# Reading a minibinder's interface with an LTXXQ motif protein

The target is an LTXXQ motif family protein from Chitinophaga, possibly just one domain of it. Its site is almost entirely helical, with hydrophobic side chains set among many lysines and arginines.

Target: MNRKTTALIITAFFLFIGSSFAQDSKKEQGAKALTDTMKTQLSLNDDQYKQVYDINLDFISKVASVKQDGDSKMAKFKKLKSIDGDRDAALKKVLTDDQFKDFQAYKQENRKEMKARFRKQ

Starting binder, 64 residues in three helices: MSEEELKALRRAILQFVDRLLAALDAIENGEPPSPPFIGIMQNIPGDEYDEYEEELEELDEEEE

Predicted complex (target, then binder):
């Protein structure tokens, strides 16, 4: 193989990898932020951290897909609710019962706040 | 639920969707994750939609 042929193959491979890596890096930053917060809130161990990170990355990817579809906002909310329910089910398998109860308690407080907001309108 | 309360719930849901999608858009545009991003992505409300799904879909007709 001559040097020109070798250089072309390497250049094409690098361009493909670079493009894919840049897209994943943005979603990974979001997943890391979510998971770092949950680690502090729930006292995640290292194995739980890895699994929760993967769950959060999948969650962000699905939310990004909903953002780009042409549905009405109410239809998008229905999809977001389903995606959130899938995340909760996955978290339940990874978290201890006490950690999951703490996570649910945090979500319950936000539901109370949302109800108060729409009643004030 | 009264019609006024149902309309207020619908508006709150639409505002939530706007805030969530804007938070995601900021991350995709390279802004660092912030406490509002974490809070809204972690706490998607769902039970209110389930309770009033048919009524909310009827109101959604009025949008388009």
């Amino acid at each position: 193989m001559n040097r020109k042929t070798t250089a072309l193959i390497i250049t094409a491979f690098f361009l493909f990898i670079g493009s894919s890596f840049a897209q994943d890096s943005k979603k990974e930053q979001g997943a890391k932020a979510l998971t770092d917060t949950m680690k502090t809130q729930l006292s995640l161990n290292d194995d739980q951290y890895k699994q929760v990170y993967d769950i959060n990355l999948d969650f962000i990817s699905k939310v990004a897909s909903v953002k780009q579809d042409g549905d009405s906002k109410m239809a998008k909310f229905k999809k977001l609710k389903s995606i959130d329910g899938d995340r909760d089910a996955a978290l339940k398998k990874v978290l201890t019962d006490d950690q999951f109860k703490d996570f649910q308690a945090y979500k319950q407080e936000n539901r109370k706040e949302m109800k108060a907001r729409f009643r004030k309108q | 639920m009264s019609e006024e309360e149902l309309k207020a719930l619908r508006r709150a849901i639409l505002q939530f969707v706007d805030r969530l999608l804007a938070a995601l858009d900021a991350i995709e545009n390279g802004e660092p994750p912030s406490p509002p991003f974490i809070g809204i992505m972690q706490n998607i409300p769902g039970d209110e939609y389930d309770e009033y799904e048919e009524e909310l879909e009827e109101l959604d007709e009025e949008e388009e």

Every structure here is computed, and every verdict on binding is inferred from those structures, never measured. Each variant is built on the incumbent, the best design so far, and compared with it. Changes always refer to the binder, and target residues are marked as such.

## A12I, Q15T, I44A and D60L

Q: Is this variant likely to gain or lose affinity?

A: It is likely to lose affinity. I44, in the loop after helix 2, lies against target F59, L80 and D84, whereas alanine reaches only D84. I12 and T15 in helix 1 meet target F118, but A8 and L9 leave it. L60 in helix 3 keeps target M74. Lost hydrophobic packing at 44 is a plausible cause, though it is not tested alone.

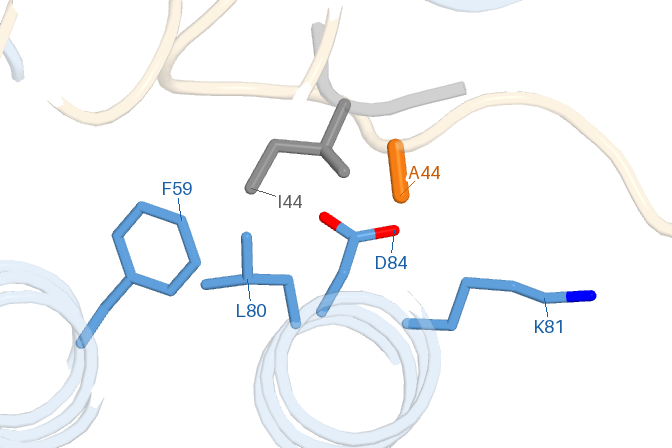
I44A near target F59, L80, K81 and D84, with the old side chain gray, the new one orange and target residues blue, as in all close-ups. In every panel, a dashed line is a polar contact in that particular model; the description keeps to bonds found in a majority of the models.

## R10S, D18E, D47W and Y49L

Q: Do these changes cost us anything in binding?

A: Yes, predicted binding falls. In the loop, W47 trades a salt bridge with target R111 for contact with target F77, M114 and K81. Y49 spans target M74, F77, K78 and K81, while the smaller leucine retains only F77. In helix 1, E18 preserves the salt bridge to target K73 and S10 makes no lasting contact. The loop changes seem the likeliest cause.

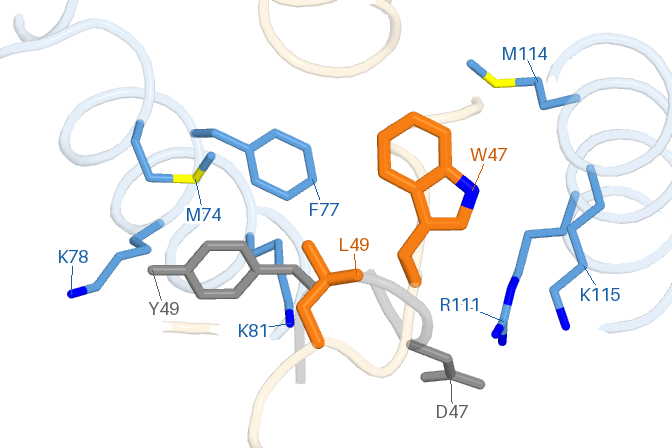
Y49L and D47W with target M74, F77, K78, K81, R111, M114 and K115.

## L9F and N43A

Q: Does this variant represent an improvement?

A: No, predicted binding is neither better nor worse. The binder shifts, and F9 loses the leucine's contact with target F118. Loop residue 43 gives up its hydrogen bond to target N110 and settles against target K107 and Q108, bonding backbone to backbone with K107. The gains and losses may cancel.

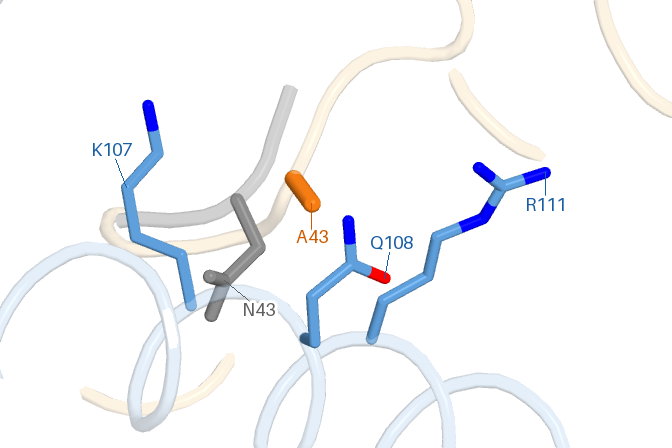
N43A near target K107, Q108 and R111, with the old binder superimposed on the new pose.

## I27V and Q42N

Q: Do these changes give better affinity than the incumbent has?

A: Yes, better predicted affinity, and both are carried forward. V27 in helix 1 touches target K26 just as isoleucine does. In helix 2, Q42 hydrogen-bonds to target Q41 and, through the backbone, to target R87, and touches target F103. The shorter asparagine instead bonds to R87 with its side chain. Binder F16, R19 and M41 also gain contacts. An amide well placed for the arginine may help, but the two changes cannot be separated.

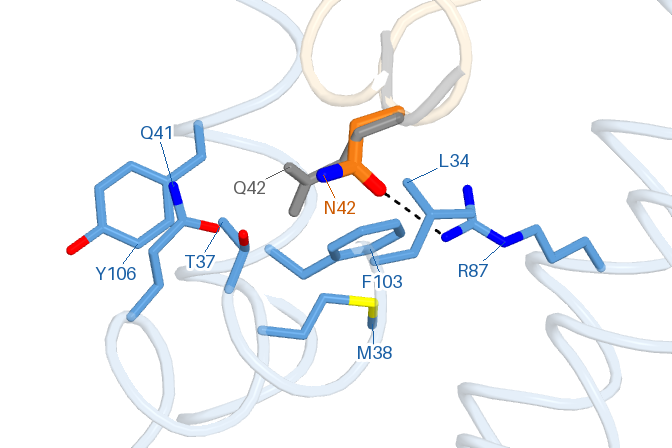
Q42N among target L34, T37, M38, Q41, R87, F103 and Y106.

## E28L, F37R, N42F and D60S

Q: What happens to binding with these changes?

A: It probably deteriorates sharply, and the binder shifts. L28 cannot keep the glutamate's salt bridge to target K67. R37 in helix 2 loses the ring's contact with target G30. F42 has no amide to bond with target R87, and S60 only grazes target M74. Several attachments go at once, so the damage may be cumulative.

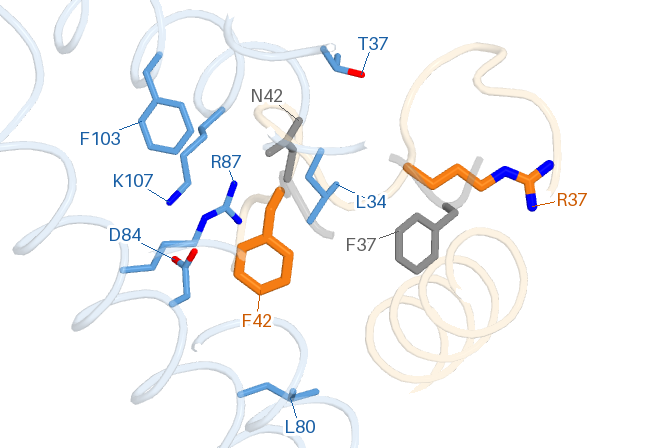
N42F and F37R with target L34, T37, L80, D84, R87, F103 and K107.

## A12F and N43A

Q: Does this variant weaken or strengthen the association?

A: It is predicted to strengthen it, and it becomes the incumbent. A12 touches only target F118, while phenylalanine also covers target M114 and the long side chain of target K115. A43 loses a hydrogen bond to the backbone of target N110 but still rests on N110 and R111. Since N43A brings no gain alongside L9F, the new ring is the more likely source, although that comparison uses a different background.

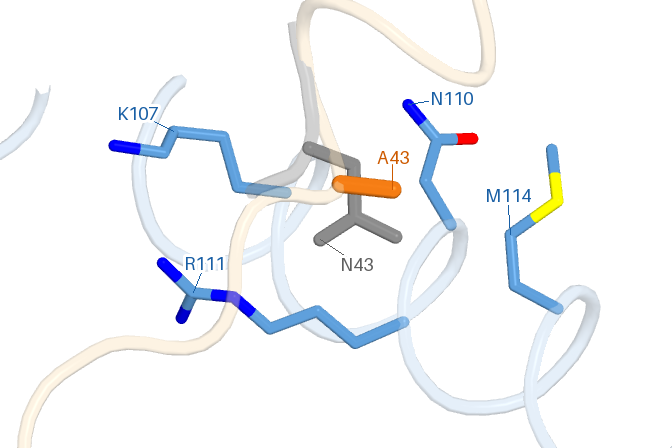
N43A beside target K107, N110, R111 and M114.

## F12E, Q15E, I44V and E57D

Q: Should we expect this variant to gain or lose affinity?

A: We should expect a large loss. E12 forms a salt bridge with target R111 but abandons target M114 and F118. As the binder shifts, V44 leaves target F59 and L80. E15 still touches target F118, and D57 in helix 3 still pairs with target K78. A charge seems a poor substitute for a ring on this greasy patch.

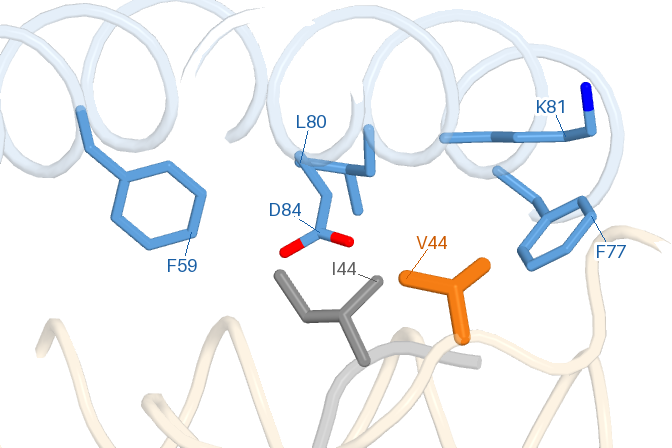
I44V with target F59, F77, L80, K81 and D84.

## I38L, M41Q, E57V and D60I

Q: Do these changes carry a cost in binding?

A: Yes, a heavy predicted cost. In helix 2, L38 loses target T37. M41 lies against target F59 and V63; glutamine keeps F59 and bonds to target R87, but loses V63. V57 forfeits the salt bridge to target K78 and, like I60, touches target M74. A polar group in hydrophobic surroundings and a lost charge pair could both contribute.

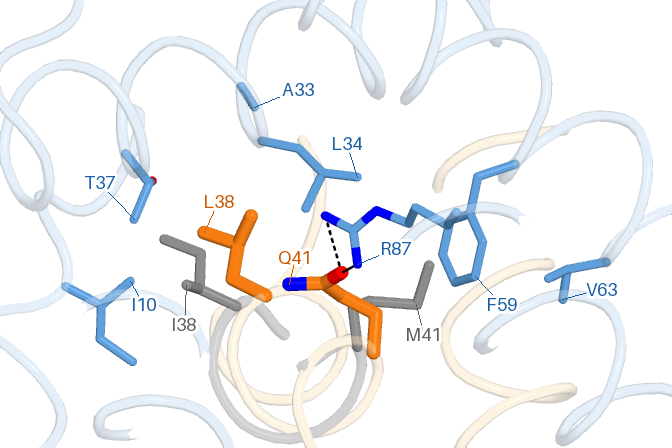
M41Q and I38L near target A33, L34, T37, F59, V63 and R87.

## R10L, L21F, G39R and E57D

Q: Is this variant an improvement in binding?

A: Yes, a predicted improvement, and all four changes are kept. In helix 1, L21 meets only target K67, whereas phenylalanine also reaches target V66, K76 and L80. Lysine's hydrocarbon stem makes a good surface for a ring. L10 finds target M74, which the arginine does not hold. R39 in helix 2 adds packing and a backbone hydrogen bond with target N110, despite the like charge of target R117 nearby. D57 keeps its bridge to target K78. The broader packing probably helps, though no single change can claim the credit.

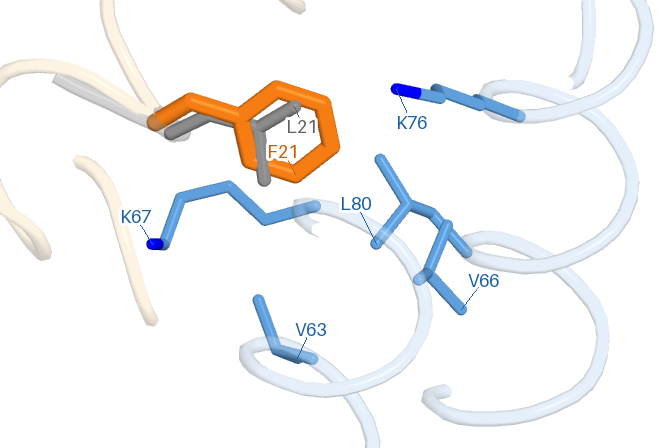
L21F among target V63, V66, K67, K76 and L80.

## L9Y and Q15E

Q: Does this pair give better affinity than the incumbent has?

A: No, poorer predicted affinity. Position 9 has no lasting target contact as either leucine or tyrosine. E15 lies closer against target F118 than glutamine does, while binder F16 loses that ring. This exchange may matter, but the contacts offer little explanation.

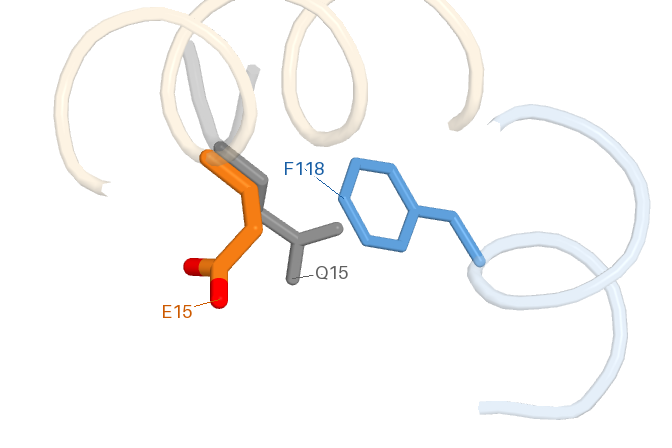
Q15E beside target F118.

## R39G, N42Q, A43G and D57E

Q: How does binding respond to these changes?

A: It probably deteriorates. G39 loses the packing and backbone bond to target N110, and G43 only brushes target N110 and R111. Q42 gives up the hydrogen bond to target R87 and contact with target Y106. E57 keeps target K78. The result fits the earlier hint that asparagine suits position 42, although flexible glycines could also loosen this stretch.

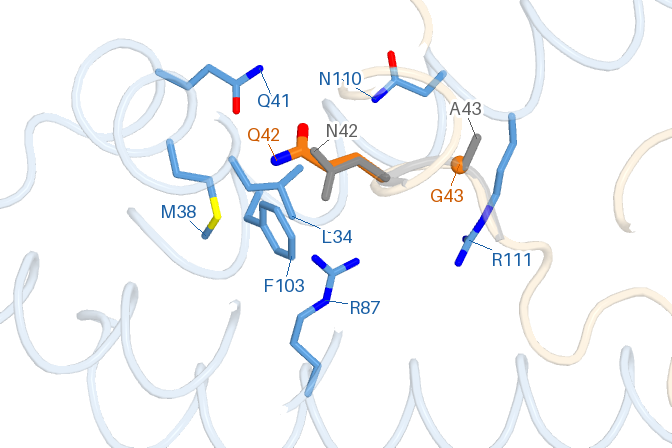
N42Q and A43G with target L34, M38, Q41, R87, F103, N110 and R111.

## I44V and D47P

Q: Does this pair weaken or strengthen the association?

A: It is predicted to do neither, so the incumbent stays. V44 loses target F59 but keeps target L80, D84 and the backbone bond to target R111. Position 47 now has no lasting contact with either side chain. Valine is apparently tolerated, which suggests it is not the main cause of the earlier loss with F12E.

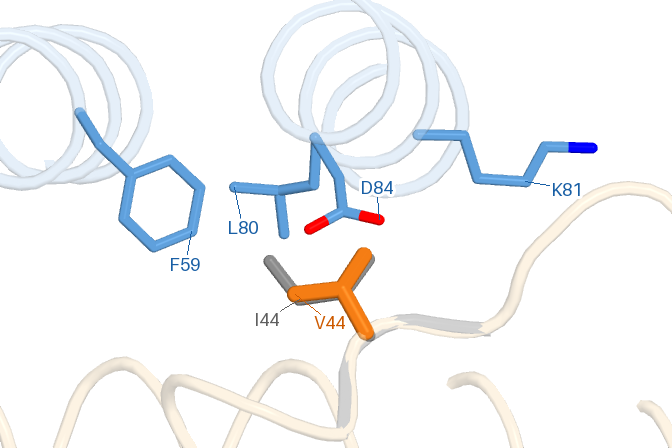
I44V near target F59, L80, K81 and D84.

## G30A, R39N, N42M and E53Y

Q: Is affinity likely to rise or fall with this variant?

A: It is likely to fall. M42 nestles against target L34, M38 and Y106 but cannot make the amide's bond to target R87. N39 lets go of target N110. Y53 in helix 3 swaps a salt bridge with target K81 for packing around target M74 and F77. Loop position 30 skims target K26 either way. The added packing seems not to repay the lost polar bonds.

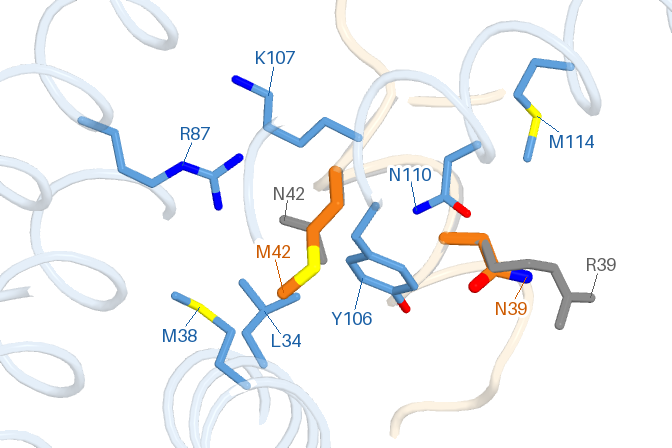
N42M and R39N with target L34, M38, R87, Y106, K107, N110 and M114.

## F16P, L24N, F37R and R39Y

Q: Do we give up any binding with these changes?

A: Yes, a great deal, by prediction. P16 leaves target F118 for M114, and proline, lacking a backbone NH, may distort helix 1. N24 bonds to the backbone of target I60 but loses the leucine's contact with target A64 and K67. R37 exchanges target G30 and L34 for a hydrogen bond to target N110, while Y39 holds nothing. Both variants carrying F37R fare very poorly, though neither isolates it.

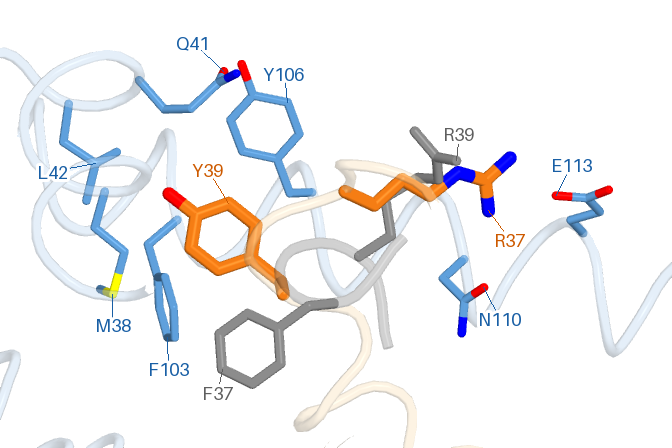
R39Y and F37R near target F103, Y106, N110 and E113, with the old binder superimposed on the new pose.

## D18E, L20Y, I44V and E53A

Q: Does this variant improve on the incumbent?

A: No, predicted binding is about level. E18 keeps the salt bridge to target K73, and Y20 in helix 1 adds target V63 to the leucine's contact with target L80. V44 retains only target D84, and A53 drops the bridge to target K81. Either those losses are cheap or new contacts, including binder Y49 on target M74 and F77, offset them.

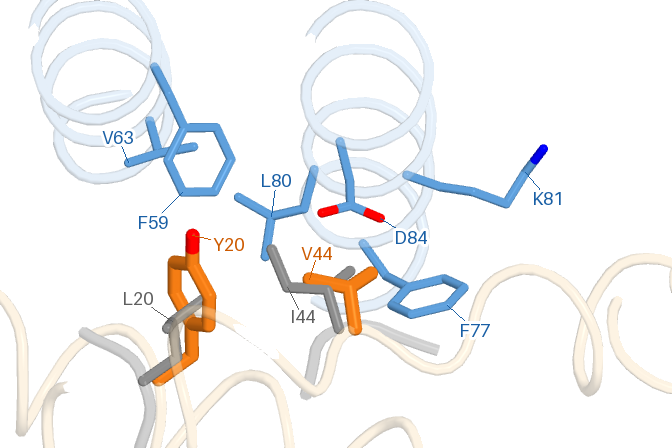
I44V and L20Y among target F59, V63, F77, L80, K81 and D84.

## I13L and I44V

Q: Does this pair offer better affinity than the incumbent?

A: No, predicted affinity is about equal. L13 in helix 1 rests on target F77 as isoleucine does, and V44 again loses target F59 while keeping target L80. Both positions seem to accept a similar hydrophobic side chain.

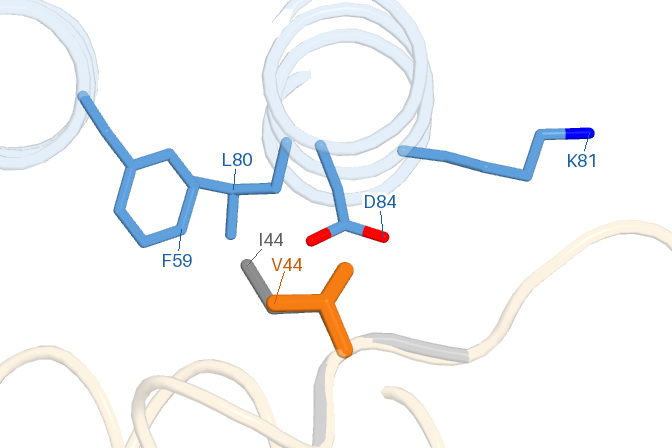
I44V beside target F59, L80, K81 and D84.

## I13L and P36E

Q: What becomes of binding when the binder carries this pair?

A: It probably stays level. L13 keeps target F77 and adds target M74. Position 36 in helix 2 makes no lasting contact as proline or glutamate. An extra contact evidently need not bring a predicted gain.

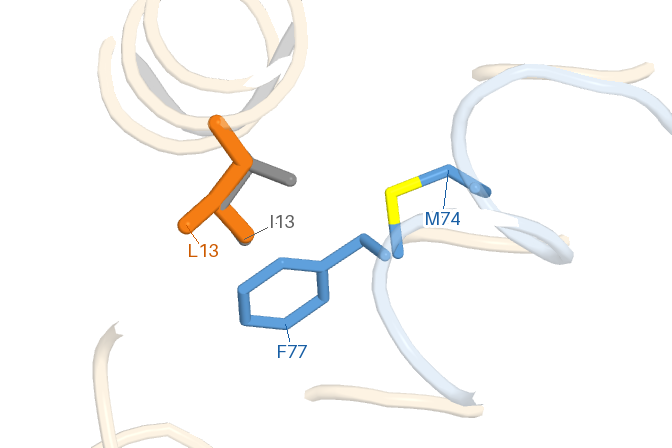
I13L with target M74 and F77.

## Q15E and P36E

Q: Is the association weaker or stronger with these changes?

A: Neither, by prediction. E15 settles against target F118, and this time E36 forms a salt bridge with target R117, perhaps too exposed to add much. Q15E is tolerated here, which casts suspicion on L9Y, or on the combination, for the earlier loss.

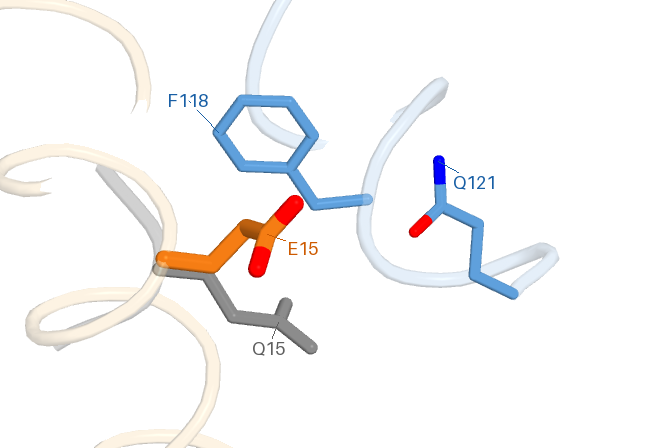
Q15E near target F118 and Q121.

## What this target wants from a binder

The best design carries R10L, A12F, L21F, I27V, G39R, Q42N, N43A and E57D. Its interface is confidently modelled, and it is predicted to bind far better than the starting binder.

Final binder: MSEEELKALLRFILQFVDRLFAALDAVENGEPPSPPFIRIMNAIPGDEYDEYEEELDELDEEEE

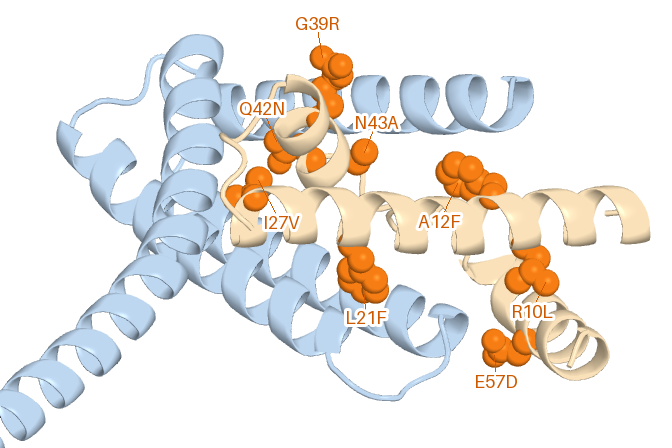
The final complex, with the target pale blue, the binder pale orange and side chains that differ from the start as orange spheres.

The predictions favor a broad hydrophobic face on helix 1. Aromatic rings at 12 and 16 cover the patch around target F118, and another at 21 lies among target V66, K67, K76 and L80. Aliphatic side chains at 10, 13, 17 and 24 meet target M74, F77 and V63. Helix 2 and the following loop add F37 and I38 around target L34, M41 against target F59, and isoleucine or valine at 44.

Among polar residues, the predictions favor asparagine at 42 for target R87, and arginine at 39 beside target N110. Acids at 18, 25, 28 and 57 pair with target lysines, with either aspartate or glutamate making the bridge at 18 and 57. The bridge from 53 appears dispensable.

The predictions disfavor variants that put charged or polar side chains at 12, 24, 37 or 41, proline at 16, alanine at 44, or something other than asparagine at 42. Each of these changes comes bundled with others, so the warning is firmer for the pattern than for any one residue.